**Client:** My target is a 4'-phosphopantetheinyl transferase family protein from Labrys.

Its sequence is: MPSTNLAPRPGDGHVHLWLWSLDTSTTDLEACWQSLSPDEGRRAESFRFEKHRKRFVIARGRLRFILADYMGCGAKEIAFGYGEAGKPYSLTQPDAWRLDFNLSHSEESAALAVSAGMELGVDIEHIRPIEEDILPQILSAAEQRQFETLPAAQKSDALLESWTRKEACLKALGTGLQGSPARFEFDLAGRDDDSLLRVDESAGEAAQWQVRTFAAPGPCKGAVAARARGWSLLAMPPAPRP

My starting design, a 67-residue minibinder, is: MDELVELLKKNGPYYAASVVELLIDYGIDFMTDEDRKKLRELVEAGDAKGVFKFRREFFKRVIEERR

Modelled complex:
């Protein structure tokens, strides 16, 4: 039977943000394990280290329970397809609207963004120093010039923030991961919508996008991105245990 | 994949760990044994440019094979 605690459809202009820990109780782990498809079970068993296997099971299980609440079905009834670059999407859908989602994890922290009919990307990253040798790989020439002007104490944080935002953008495009993060140029001192300056050297294209940042336990930096305007993040209460 | 995760956490630059976490999130492992060996060698060498090039070429190949 479908759950009696259905998640409400995201309103027009909302993205639902779900956060959970991948390090959880044995009872929760067992429920997540039982919700997996046969192929997900085989994938889980391919992890030799118990920590990584448990985190995979919790990530996929909680994803299934959350999506099932939107759809009013059992978690095991969710079927996934995969795009050309492997980006997962739900073949199981609610009757009257299209559910779009994206999942990200960093160590023990997971983030899920859900929308109604708007393709999107989410990225979550544990806060730690990031090596400057990646500058030419992720920053445009203009961004590298700005980066050089930042106070030394702020450089690692700015680099991690820009990486997180760029990753969300790349994931929002189903085939975007084959491309360079440098194509999404940010004001490294900017916030949210005002920070994305150009996409493929076009300010007009950048104007079609929104990027929103969030914080999460870990601590983590996070970002959600979509090639669409007029939306905001709505942090959801912690998902009930199954 | 486990051995890559542990290697990256112990010895890897931040961006390489993020690549592995991304592949886990997708729930499908498209990596061949040759891919895993190449990525490990790049990480052990500390080759940031090589890791980003590997990632772009890997996803380009995945896209081409699935068309």
């Amino acid at each position: 039977m479908p759950s009696t605690n259905l998640a409400p459809r995201p309103g027009d202009g909302h993205v639902h943000l779900w956060l959970w820990s991948l390090d959880t109780s044995t009872t929760d782990l067992e429920a997540c394990w039982q919700s997996l498809s046969p192929d997900e079970g085989r994938r889980a068993e391919s992890f030799r280290f118990e920590k990584h296997r448990k985190r995979f099971v919790i990530a996929r299980g909680r994803l299934r329970f959350i999506l099932a609440d939107y759809m009013g079905c059992g978690a095991k009834e969710i079927a996934f397809g995969y795009g050309e670059a492997g980006k997962p999407y739900s073949l199981t859908q609610p009757d009257a609207w299209r559910l779009d989602f994206n999942l990200s994890h960093s160590e023990e922290s997971a983030a899920l963004a859900v929308s109604a009919g708007m393709e999107l990307g989410v990225d979550i990253e544990h806060i730690r120093p990031i090596e400057e040798d990646i500058l030419p790989q992720i920053l445009s020439a203009a961004e590298q010039r700005q980066f050089e002007t930042l106070p030394a104490a702020q450089k690692s944080d700015a680099l991690l923030e820009s990486w997180t935002r760029k990753e969300a953008c790349l994931k929002a495009l189903g085939t975007g991961l084959q491309g360079s993060p440098a194509r999404f140029e940010f004001d490294l001192a900017g916030r949210d919508d005002d920070s994305l300056l150009r996409v493929d050297e076009s300010a007009g294209e950048a104007a079609q996008w929104q990027v929103r940042t969030f914080a999460a336990p870990g601590p983590c930096k996070g970002a959600v991105a979509a090639r669409a305007r007029g939306w905001s993040l709505l942090a959801m209460p912690p998902a009930p245990r199954p | 994949m486990d051995e890559l995760v542990e290697l990256l956490k112990k010895n890897g630059p931040y961006y390489a760990a993020s690549v592995v976490e991304l592949l886990i999130d997708y729930g499908i492992d498209f990596m061949t044994d040759e891919d895993r060996k190449k990525l490990r060698e790049l990480v052990e060498a500390g080759d940031a440019k090589g890791v980003f090039k590997f990632r772009r070429e890997f996803f380009k190949r995945v896209i081409e094979e699935r068309r």

Where does it sit?

Consultant: Binder helix 1 lies against target Arg48, Phe49 and His52. Helix 2 crosses target His105, Glu125 and Trp163, while helix 4 runs from target Ile134 past Leu177 to Glu84. All structures and binding effects here are computed, and none has been checked by experiment.

Client: What does Arg61→Lys do?

Consultant: Predicted affinity rises, making this the best design so far. Neither side chain at this helix 4 position holds a contact with the target, so direct interactions don't explain the gain.

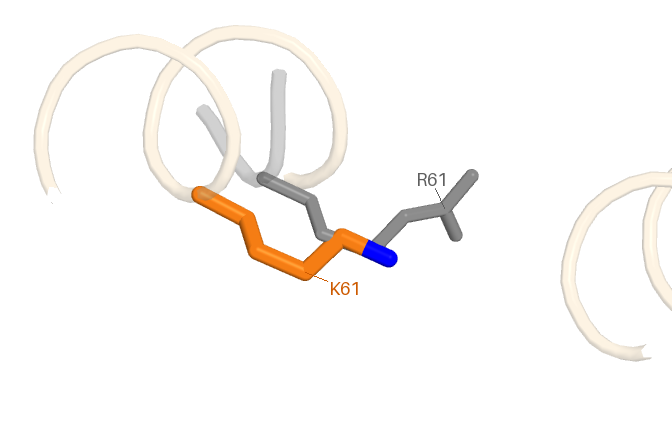
Arg61→Lys is shown with the old side chain gray and the new one orange; target residues, blue in close-ups, are too distant to appear. In every panel, a dashed line is a polar contact in that particular model; the text goes by what most predictions agree on, which may be fewer bonds.

Client: Keeping that, what about Arg67→Asn?

Consultant: Predicted binding is much weaker. The binder's terminal arginine forms a salt bridge with target Glu84, whereas the shorter, neutral asparagine finds no lasting partner. That charge pair probably matters, and Arg67 stays.

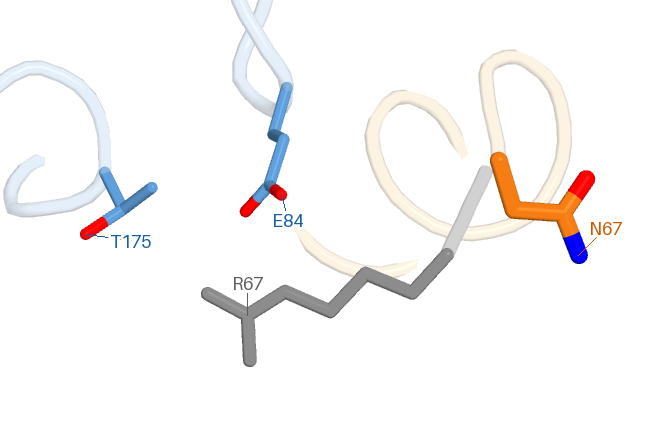
Arg67→Asn is shown with target Glu84 and Thr175.

Client: And Glu6→Arg with Lys9→Tyr?

Consultant: The calculation disfavors this helix 1 pair, so it is dropped. Arg6 still touches target Phe49 but loses glutamate's salt bridge to Lys51 and hydrogen bond to His52. Tyr9 gives up a salt bridge to target Glu107. Either loss could contribute.

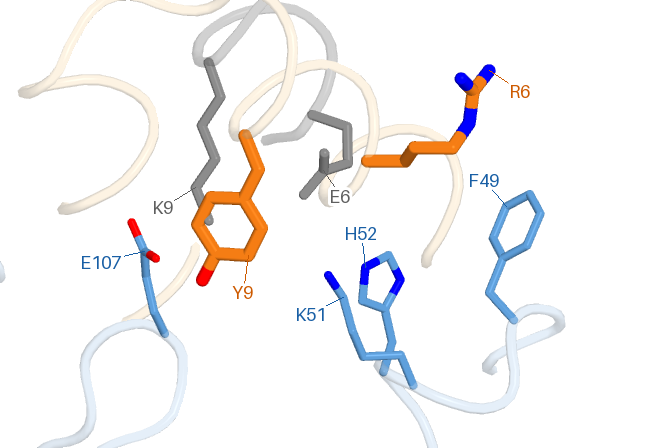
Glu6→Arg and Lys9→Tyr are shown with target Phe49, Lys51, His52 and Glu107.

Client: How does Phe59→Gly fare?

Consultant: Predicted affinity falls sharply, so Phe59 stays. Its ring, on helix 4, rests against target Ala85, Leu177 and Gln178. Glycine only grazes the last two, probably leaving a gap, and its flexibility may also weaken the helix.

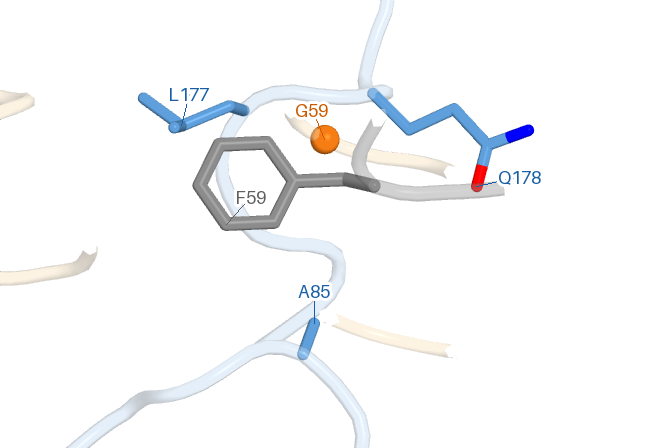
Phe59→Gly is shown with target Ala85, Leu177 and Gln178.

Client: What about Glu6→Ile with Phe59→Val?

Consultant: Predicted binding is greatly reduced, and neither is kept. Ile6 loses hold of target Phe49, Lys51 and His52. Val59 retains target Leu177 and Gln178 but misses Ala85. A smaller hydrophobic group may be insufficient there, though the two effects can't be separated.

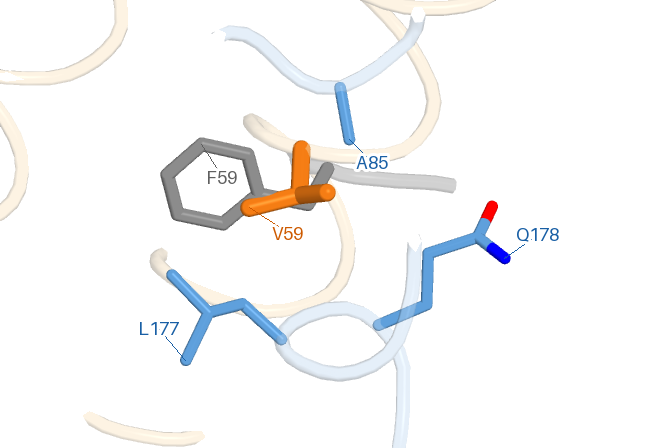
Phe59→Val is shown with target Ala85, Leu177 and Gln178.

Client: And Asp25→Glu with Arg56→Asn?

Consultant: This variant is strongly disfavored by the calculation and set aside. On helix 2, Glu25 trades a backbone hydrogen bond with target Arg43 for contacts with His105 and a salt bridge to Lys171. On helix 4, Arg56 lies along target Gln178, Gly179 and Ser180, a stretch asparagine hardly reaches. A new salt bridge doesn't guarantee a net gain.

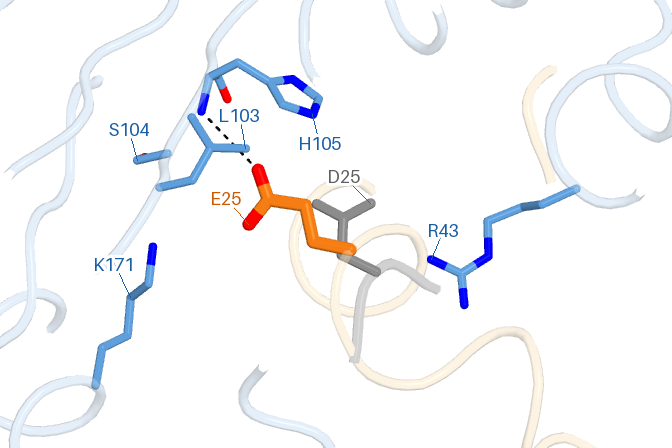
Asp25→Glu is shown with target Arg43, His105 and Lys171.

Client: What happens with Tyr26→Thr?

Consultant: It is predicted to be very harmful. Tyr26, on helix 2, nestles against target Gly86, Lys87, Pro88 and Leu177 and hydrogen-bonds to Asn102. Threonine keeps only Gly86 of these, and its backbone hydrogen bonds to target Arg43 and Arg60 apparently can't replace the ring and its hydroxyl. Tyrosine stays.

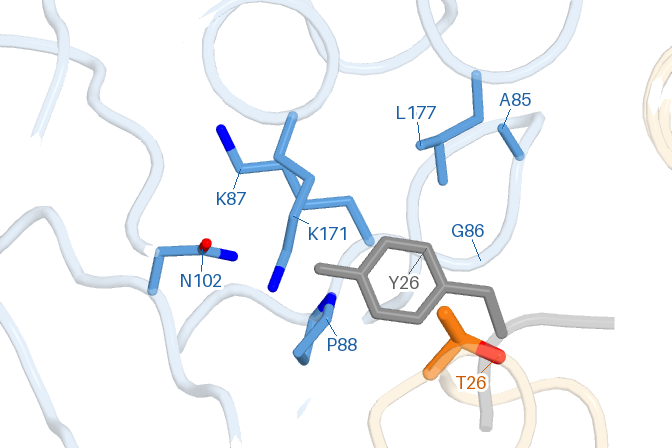
Tyr26→Thr is shown with target Gly86, Lys87, Pro88, Asn102 and Leu177.

Client: How about Arg55→Tyr with Lys60→Met?

Consultant: Predicted affinity falls steeply, so both helix 4 substitutions are discarded. Tyr55 touches target Leu177 but replaces the salt bridge to Glu167 with a hydrogen bond. Met60 largely loses lysine's contact with target Gln178. The missing charge pair is a plausible cause, but isn't isolated.

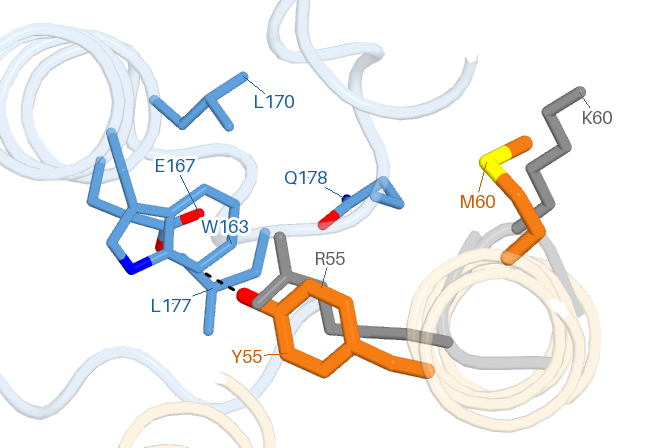
Arg55→Tyr and Lys60→Met are shown with target Glu167, Leu177 and Gln178.

Client: And Lys9→Leu with Lys60→Trp?

Consultant: Predicted binding is far weaker, and both lysines stay. Leucine can't form Lys9's salt bridge to target Glu107, while Trp60 touches target Gln178 as lysine does. Lost charge, added bulk or both may be responsible.

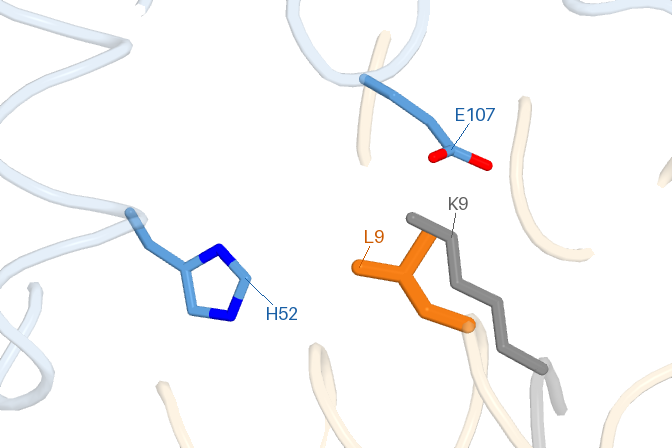
Lys9→Leu is shown with target His52 and Glu107.

Client: What do Ser18→Lys and Ile63→Ala do?

Consultant: Predicted binding is improved, giving a new best design so far. On helix 2, serine's hydrogen bond to target Glu125 becomes a salt bridge, and the longer lysine also reaches Trp163 and the His105 backbone. On helix 4, Ala63 keeps target Glu84 but loses Ala85, Thr175 and Gln178. The contacts suggest that lysine supplies the gain, though this pair alone can't establish it.

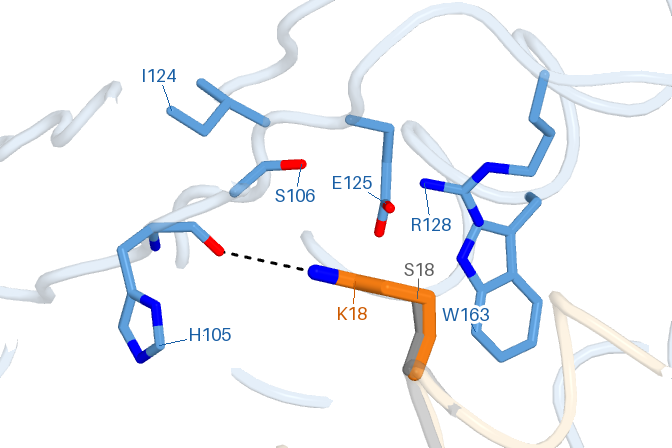
Ser18→Lys is shown with target His105, Glu125 and Trp163.

Client: From there, what about Ile28→Phe with Phe59→Ala?

Consultant: The calculation heavily disfavors them, and neither carries forward. Phe28, on helix 2, loses isoleucine's contact with target Arg43, and Ala59 no longer reaches target Ala85. This fits a need for the ring at position 59, but either substitution could hurt.

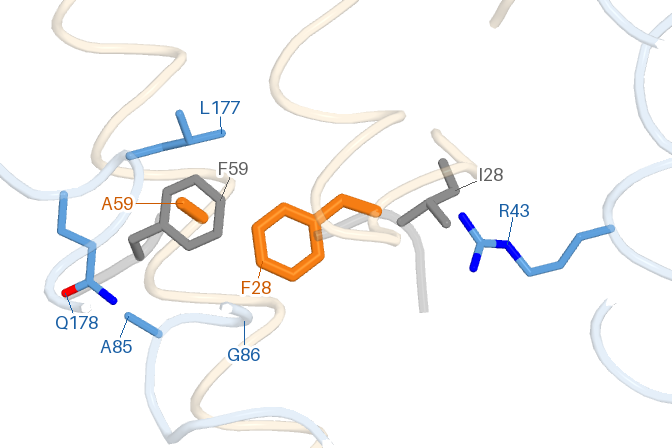
Ile28→Phe and Phe59→Ala are shown with target Arg43, Ala85, Leu177 and Gln178.

Client: And Phe59→Met alone?

Consultant: Predicted affinity falls a long way, so phenylalanine remains. Methionine touches the same target residues, Ala85, Leu177 and Gln178, so its partners don't explain the drop. A flat, rigid ring may fit better than a flexible chain. Elsewhere, binder Tyr15 loses contact with target Ile138, Leu159 and Leu160.

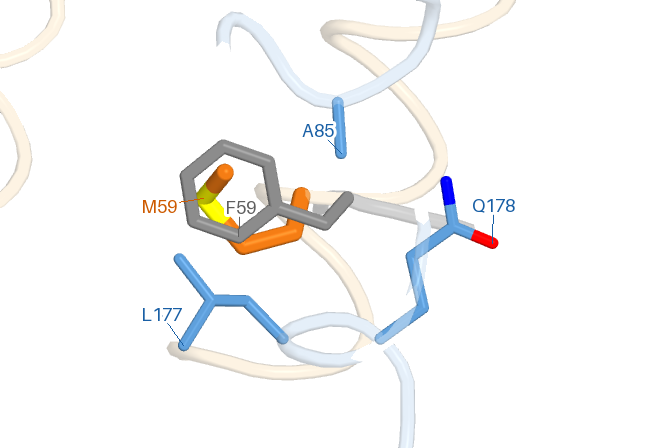
Phe59→Met is shown with target Ala85, Leu177 and Gln178.

Client: What does Glu6→Leu do?

Consultant: Predicted binding is essentially unchanged, and Glu6 is retained. Leucine stays against target Phe49 while giving up the hydrogen bond to His52, which suggests that bond is dispensable here.

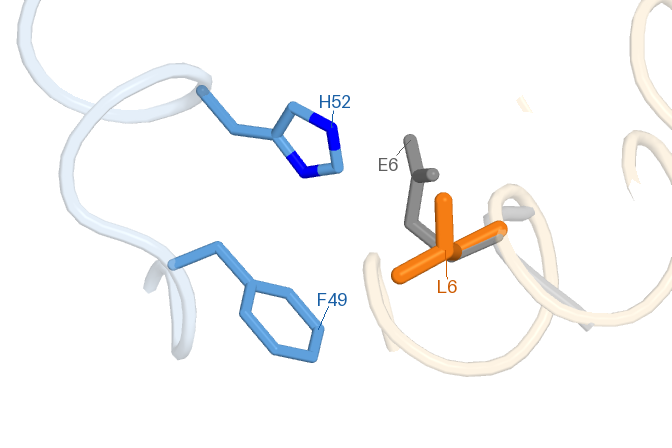
Glu6→Leu is shown with target Phe49 and His52.

Client: How about Pro13→Leu with Ala63→Ile?

Consultant: Predicted binding is stronger, and this becomes the best design so far. Restoring Ile63 recovers packing against target Ala85, Thr175 and Gln178. Loop residue 13 only brushes target Glu131, whether proline or leucine. Binder Lys18 also gains a salt bridge to target Asp123. The recovered packing is a likely contributor, but a loop effect can't be excluded.

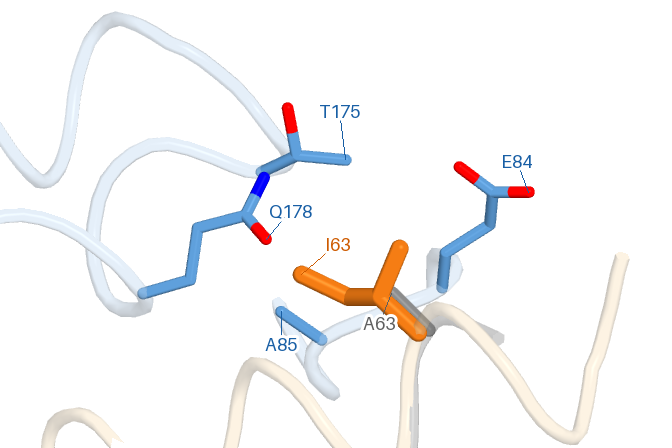
Ala63→Ile is shown with target Glu84, Ala85, Thr175 and Gln178.

Client: And Phe30→Tyr with Phe52→Leu?

Consultant: The pair is predicted to be harmless but offers no clear gain, so it isn't adopted. Tyr30, on helix 2, only skims target Gly86, where phenylalanine sits snugly. Leu52, on helix 4, loses target Trp163 but still covers Ile134, Gln137 and Ile138, which may be enough for this largely hydrophobic patch.

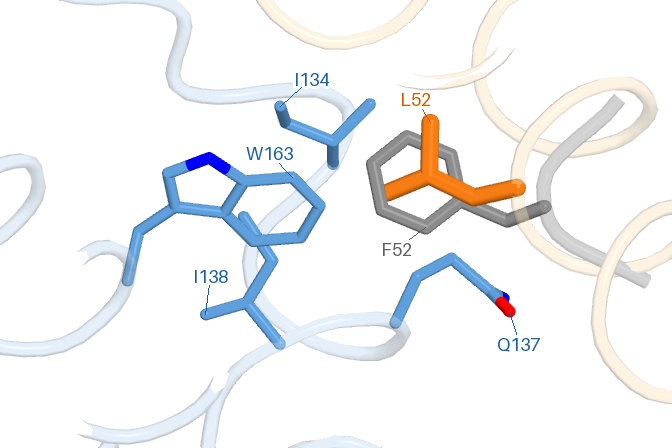
Phe52→Leu is shown with target Ile134, Gln137, Ile138 and Trp163.

Client: What about Asp2→Trp with Lys49→Arg?

Consultant: Predicted affinity holds about level, and neither is kept. On helix 1, Trp2 loses aspartate's hydrogen bonds to target His52 and the Arg48 and Phe49 backbone. It lies against target Phe47, His52 and His105, so packing may compensate. On helix 4, Arg49 touches target Gln137 just as lysine does.

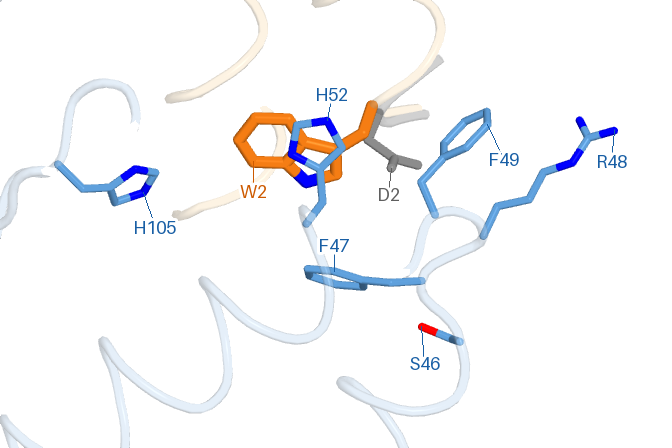
Asp2→Trp is shown with target Phe47, Arg48, Phe49, His52 and His105.

Client: And Glu6→Gln with Ile28→Val?

Consultant: Predicted binding is about the same, so the best design so far stands. Gln6 keeps target Phe49 but loses His52, and the shorter Val28 scarcely reaches target Arg43. Both positions seem to tolerate some lost contact.

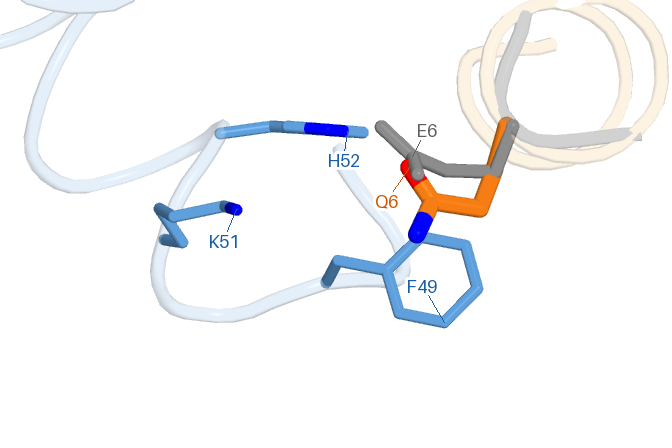
Glu6→Gln is shown with target Phe49, Lys51 and His52.

Client: Which design is best overall?

Consultant: The one carrying Pro13→Leu, Ser18→Lys and Arg61→Lys, with Ile63 restored. Its predicted binding is much stronger than the starting design's, and its interface is modeled with confidence.

Its sequence is: MDELVELLKKNGLYYAAKVVELLIDYGIDFMTDEDRKKLRELVEAGDAKGVFKFRREFFKKVIEERR

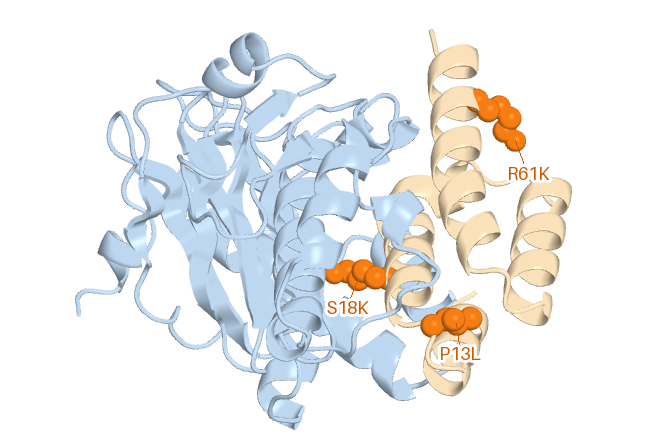
The final complex is shown with the target pale blue, the binder pale orange and side chains that differ from the start as orange spheres.

Client: So what does this target want from a binder?

Consultant: Single substitutions give the clearest lessons. The predictions favor Phe59 against target Ala85, Leu177 and Gln178, Tyr26 reaching target Pro88 and Asn102, and positively charged Arg67 beside target Glu84. They also prefer lysine to arginine at binder position 61, for no evident reason.

Paired substitutions give softer support to other positive residues facing target acids: Lys18 at Asp123 and Glu125, Lys9 at Glu107, and Arg55 at Glu167. Hydrophobic Ile63 is favored together with Leu13. Binder positions 2, 6, 28, 30, 49 and 52 accept certain replacements without a predicted gain.

The calculations argue against replacing the rings at binder positions 26 and 59, even with hydrophobic methionine at 59, and against swapping those salt-bridging lysines and arginines for neutral side chains.